Student: The target is an ArsR family transcriptional regulator from Methanomicrobiaceae.

Target sequence: MQIYKYFVVQGRIKLLKALADETRIKIVQCLMDGERCACAIVPAVGKAQPTVSRHLRILEEAGVLESRRAGVNIWYKIRSKQTIQIMEILGIQKIETEVTCEECEHDK

Starting minibinder: DSSEDELTLSEAIKILKAAAEEFEEMEEDFFEQFEDTDENNEEEAEKIADKMFEAFLEALKAAKEALAKS

Predicted complex (target, then binder):
Amino acid sequence: MQIYKYFVVQGRIKLLKALADETRIKIVQCLMDGERCACAIVPAVGKAQPTVSRHLRILEEAGVLESRRAGVNIWYKIRSKQTIQIMEILGIQKIETEVTCEECEHDK
Amino acid sequence: DSSEDELTLSEAIKILKAAAEEFEEMEEDFFEQFEDTDENNEEEAEKIADKMFEAFLEALKAAKEALAKS
């Protein structure tokens, strides 16, 4: 059961499939200027919290995002340089938003 | 610099979906190309995957440019 080259290439495919979604692209756009906590991401994307949480998990599992825990809050940032390269090539620009979460900002 | 040169989000997603399917097809070509290689060689497998991804990025750039001309 040794298919290491298969797993590496499948990782790239999983990343591409994770980015092929409108909500997930919006999440990435919100994170292109730095990390944000989950509670700030939800309103910036404009979807229900369970929906955004599911998409965040998909993006993290695909290697697009990584998370860190700070107290009771979870912070996300873009992990893969491949994600940034794709966004730049497609001309997909960051979303600048003033949406913040005061509770998360205290725990940074 | 102009918003008129940007892809719509819908167009970008269509390109990504098509690109993911094409990348999946390239995987079989890569496996055929490496039938005689040491399949346990982590470094060689990763270098090949990186080269495959670079080729994908070039194709993605070409697809975006082609759509902008249409």

Tutor: All structures and changes in binding here are computed predictions, not measurements.

Student: What do E24A, F31Q and L60T do? Binder E24 touches target I13 and forms a salt bridge with K17, binder F31 meets target K5 and Y6, and binder L60 meets target I86, I89 and L90.

Tutor: Predicted affinity falls. The salt bridge goes, Q31 makes no lasting contact, and T60 loses target I86. Any of these losses could be responsible.

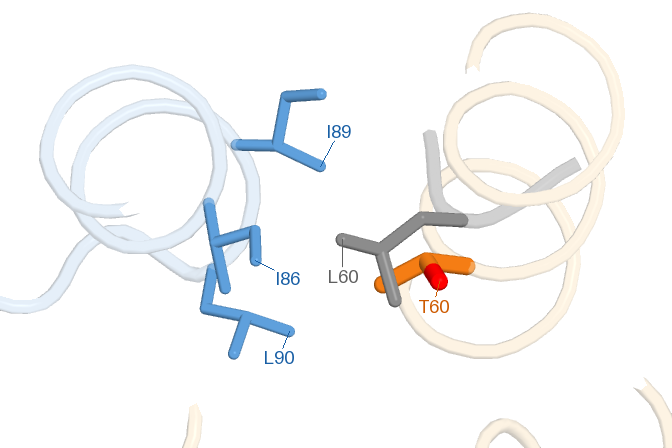
L60T beside target I86, I89 and L90, with the old side chain gray, the new one orange and target residues blue. These views use one predicted model apiece and draw its polar contacts as dashes; the description keeps to bonds found in a majority of the models.

Student: And E6R, I13L and F53M? Binder E6 hydrogen-bonds to target Q93, binder I13 lies against target A20, D21 and E22, and binder F53 against target R12, Q82 and I86.

Tutor: Predicted binding hardly changes, so the starting design remains the incumbent. R6 loses the hydrogen bond, L13 keeps the same partners, and M53 trades target I86 for L16.

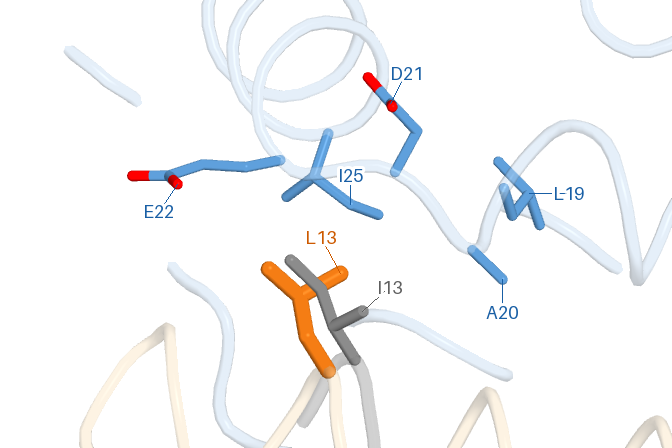
I13L with target L19, A20, D21, E22 and I25.

Student: What about L7F, E42W and L60V? Binder L7 touches target L90, E42 touches target Y4, and L60 spans target I86, I89 and L90.

Tutor: This is a poorer predicted binder. W42 adds target F7 and V8, but binder F7 disengages and V60 retains only target L90. The lost nonpolar packing may outweigh the gain.

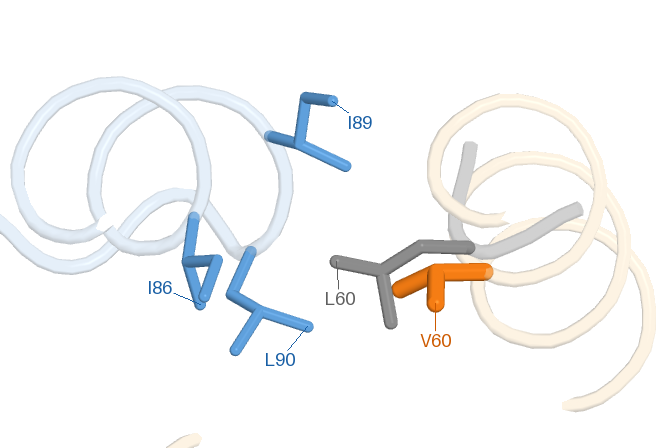
L60V with target I86, I89 and L90.

Student: How does A12K fare? Binder A12, in the first helix, touches target I92.

Tutor: It is expected to enhance affinity and becomes the incumbent. K12 lies against target L90 and I92 and hydrogen-bonds to the backbone of L90 and G91. Its amine probably satisfies carbonyls exposed where the target helix ends, while its carbon chain covers nonpolar surface.

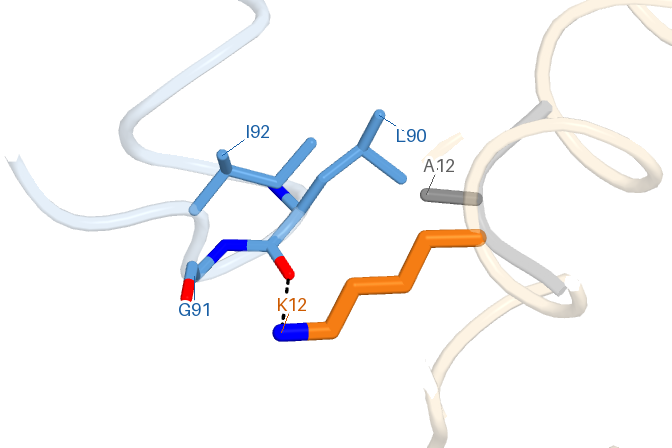
A12K with target L90, G91 and I92.

Student: What of S2P, F23H and E39S? Binder S2 has no regular partner, F23 meets target R12, I13 and L16, and E39 meets target Q2.

Tutor: The variant is level with the incumbent by the score and is not kept. P2 stays free, H23 retains only target L16, and S39 makes a backbone hydrogen bond to target Q2. The reduced packing carries no evident cost in this combination.

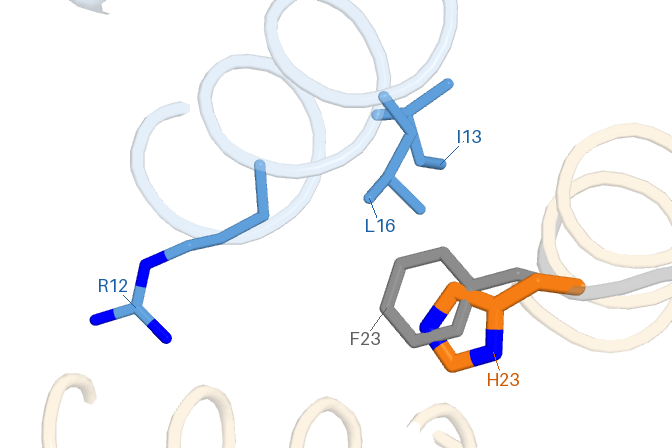
F23H with target R12, I13 and L16.

Student: Then F34L, F56W and K64A? Binder F34 touches target K5 and F56 touches target L16. Binder K64 hydrogen-bonds to target I89's backbone and rests against L90.

Tutor: They are predicted to diminish binding. L34 adds a backbone hydrogen bond to target K5 and W56 reaches target I86, while A64 loses its hydrogen bond and only grazes target L90. That loss or tryptophan's bulk might matter, but neither is isolated.

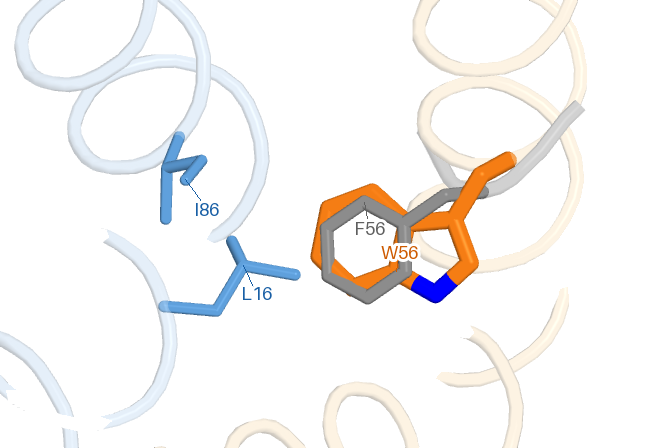
F56W with target L16 and I86.

Student: How about A20I, F34V and A49L? Binder A20 touches target L16, F34 touches target K5, and A49 just brushes target V8.

Tutor: Predicted affinity rises, and this variant takes over as incumbent. I20 reaches target L16 and K17, V34 keeps target K5, and L49 meets target V8, V9 and R12. Larger nonpolar groups plausibly fill space the alanines leave, though the credit belongs to the set.

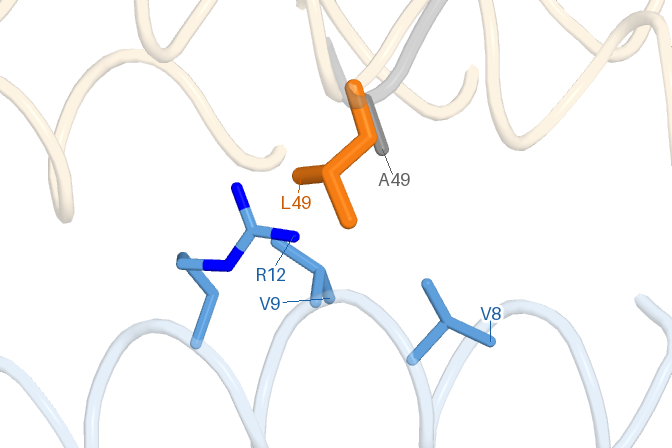
A49L with target V8, V9 and R12.

Student: And E42M, D50V and K64I? Binder E42 touches target Y4, D50 grazes target R12, and K64 holds target I89's backbone and L90.

Tutor: The result is inferior by the score. M42 adds target Q2, V50 still only skims target R12, and I64 keeps target L90 but has no side-chain donor for the hydrogen bond. Binder K12 also loses target I92, so a looser hold around that helix end may contribute.

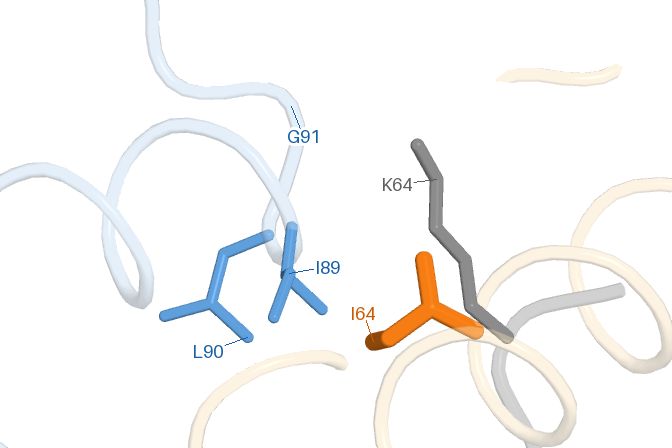
K64I with target I89, L90 and G91.

Student: What does S10Q do? Binder S10 makes faint contact with target E22.

Tutor: Predicted affinity holds steady, and the incumbent stays. Q10 hydrogen-bonds to target E22, but perhaps merely replaces bonds to water.

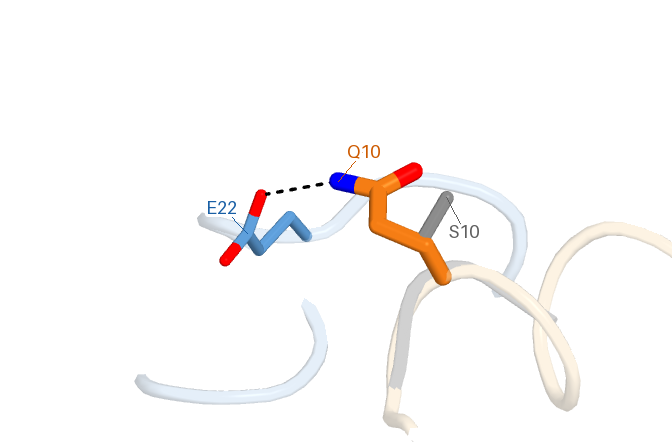
S10Q with target E22.

Student: What about E42M, L60A and K64A? Binder E42 touches target Y4, while L60 and K64 both engage target I89 and L90.

Tutor: Predicted binding is about the same, so they are set aside. Both alanines lose contact, M42 adds target V8, and binder E35 and T37 gain backbone hydrogen bonds to target K5 and Y4. Those gains may compensate; either way, neither L60 nor K64 looks indispensable.

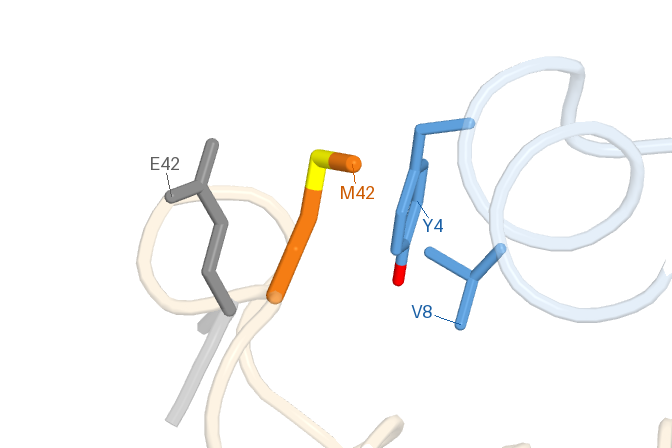
E42M with target Y4 and V8, the old binder laid onto the new pose.

Student: And F30L, D50E and L57Q? Binder F30 covers target K5 and V9, D50 brushes target R12, and L57 lies against target Q85 and I89.

Tutor: Predicted affinity falls sharply. L30 and E50 have no persistent partners, and Q57 keeps only target I89. Lost aromatic packing and a polar amide beside nonpolar surface are both plausible causes.

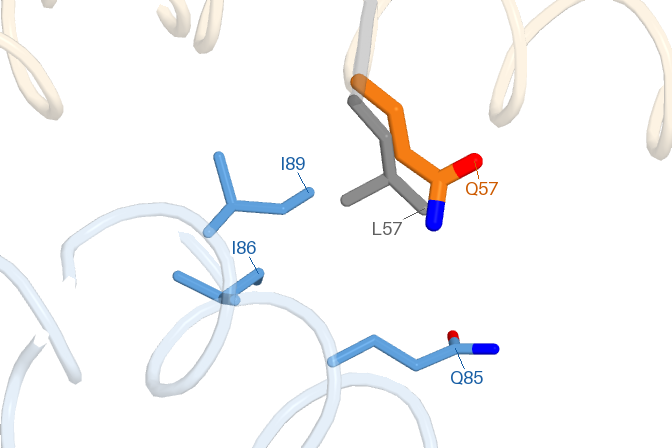
L57Q with target Q85, I86 and I89.

Student: How does K12P fare? Binder K12 bonds to the backbone of target L90 and G91 and touches L90 and I92.

Tutor: It is a much poorer predicted binder. P12 still touches target L90 and I92, but the hydrogen bonds vanish. Proline cannot donate them and may also distort the binder's helix.

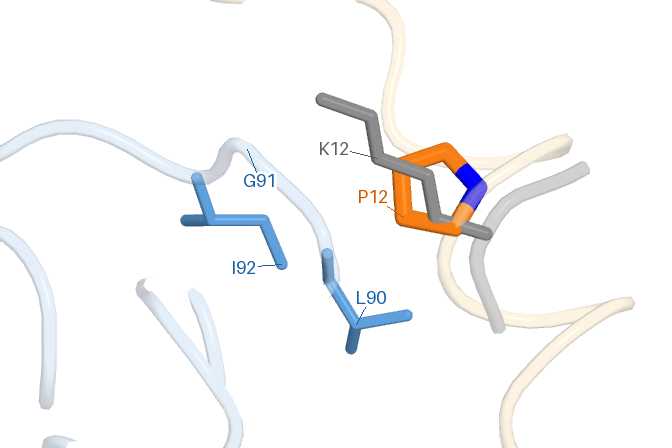
K12P with target L90, G91 and I92.

Student: What about F53M alone? Binder F53 meets target R12, Q82 and I86.

Tutor: It is expected to reduce affinity. M53 keeps target R12 and Q82 but loses I86. The ring probably fills this site better; the earlier neutral variant with F53M has other mutations that could mask the cost.

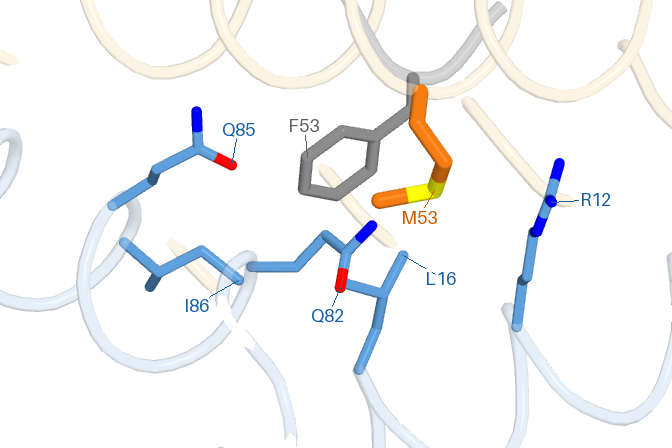
F53M with target R12, L16, Q82, Q85 and I86.

Student: And E4D, I13L and F23Y? Binder E4 is free, binder I13 meets target A20, D21 and E22, and F23 meets target R12, I13 and L16.

Tutor: They are predicted to boost binding and are carried forward. D4 grazes target G91, and L13 and Y23 keep the same partners. Binder E27 gains a hydrogen bond to target R12's backbone but loses one to Q10. The contacts offer no clear explanation.

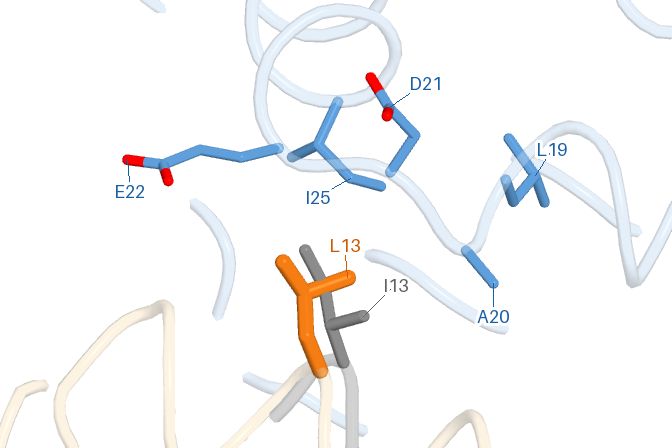
I13L with target L19, A20, D21, E22 and I25.

Student: What of A45I, F53M and L57F? Binder A45 touches target V9, F53 touches target Q82 and I86, and L57 touches target Q85 and I89.

Tutor: The variant is far inferior by the score. I45 only skims target V8, M53 swaps target I86 for R12, and F57 keeps the same partners. F53M probably contributes, and the larger residues may fit badly.

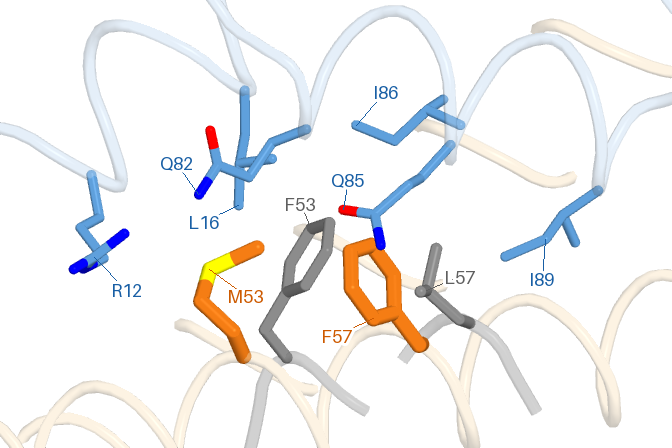
L57F and F53M with target R12, L16, Q82, Q85, I86 and I89.

Student: Then L16Y, Y23R and K64R? Binder L16 meets target L19, A20 and L90, Y23 meets target R12, I13 and L16, and K64 holds target I89's backbone and L90.

Tutor: Predicted affinity falls. Y16 adds target I86 and L16, hydrogen-bonding to the latter's backbone, and R64 preserves lysine's contacts. R23 loses target R12, perhaps through charge repulsion, though the cause is not isolated.

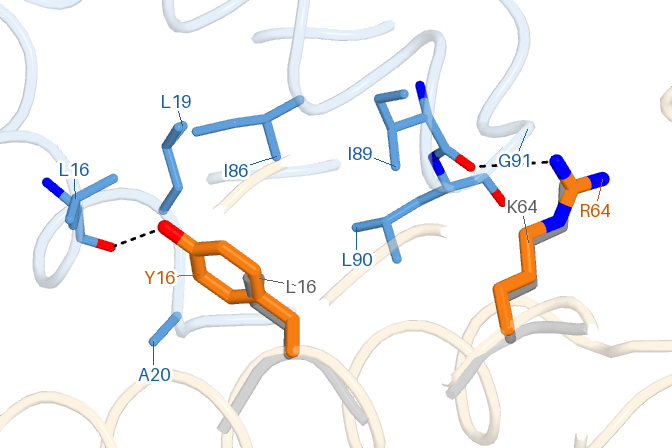
L16Y and K64R with target L16, L19, A20, I86, I89, L90 and G91.

Student: And L9M, A45I and L57F? Binder L9 touches target E22, A45 touches target V9, and L57 touches target Q85 and I89.

Tutor: They are expected to reduce affinity greatly. M9 adds target I25 and I92, I45 disengages, and F57 keeps the same partners. Both variants with A45I and L57F do very poorly, suggesting that at least one is too bulky.

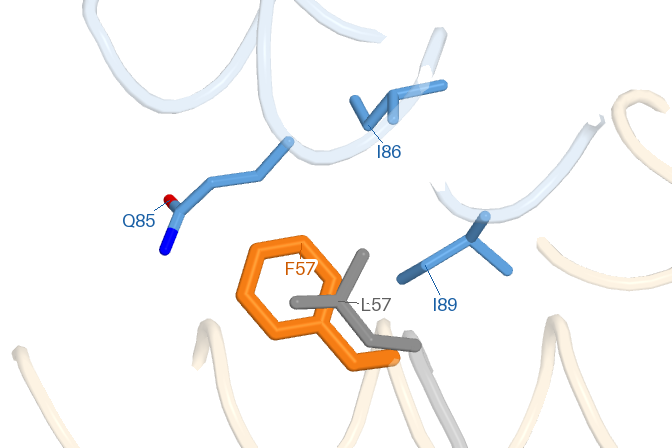
L57F with target Q85, I86 and I89.

Student: Which design comes out best?

Tutor: The one carrying E4D, A12K, I13L, A20I, F23Y, F34V and A49L, a far better predicted binder than the start, with a confidently modelled interface.

Its sequence: DSSDDELTLSEKLKILKAAIEEYEEMEEDFFEQVEDTDENNEEEAEKILDKMFEAFLEALKAAKEALAKS

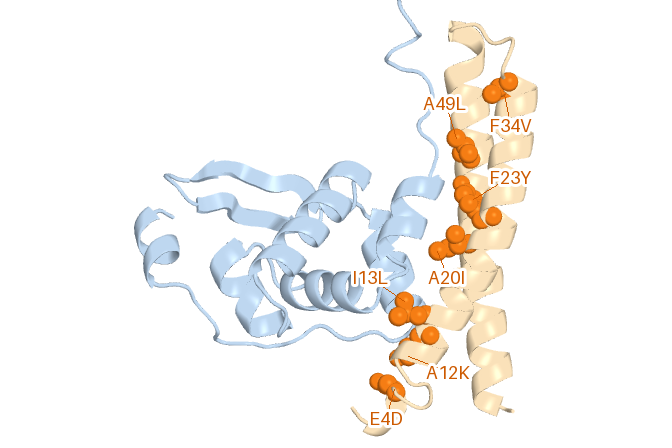
The final complex, target pale blue and binder pale orange, with side chains that differ from the start as orange spheres.

Student: What does this target want from a binder?

Tutor: The predictions favor nonpolar coverage of target I13, L16, A20, I86, I89 and L90, supplied by binder L13, L16, I20, Y23, F53, F56, L57 and L60. Polar partners border it: binder E24 pairs with target K17, and E46 and D50 with target R12. Single mutations give the clearest support to lysine at binder position 12, bonding to the backbone of target L90 and G91, and to phenylalanine at 53. Larger nonpolar residues at binder positions 20 and 49 are favored as part of a set.

The predictions discourage K12P, F53M, A45I together with L57F, and the combination of F30L, D50E and L57Q. An added contact alone does not ensure higher predicted affinity.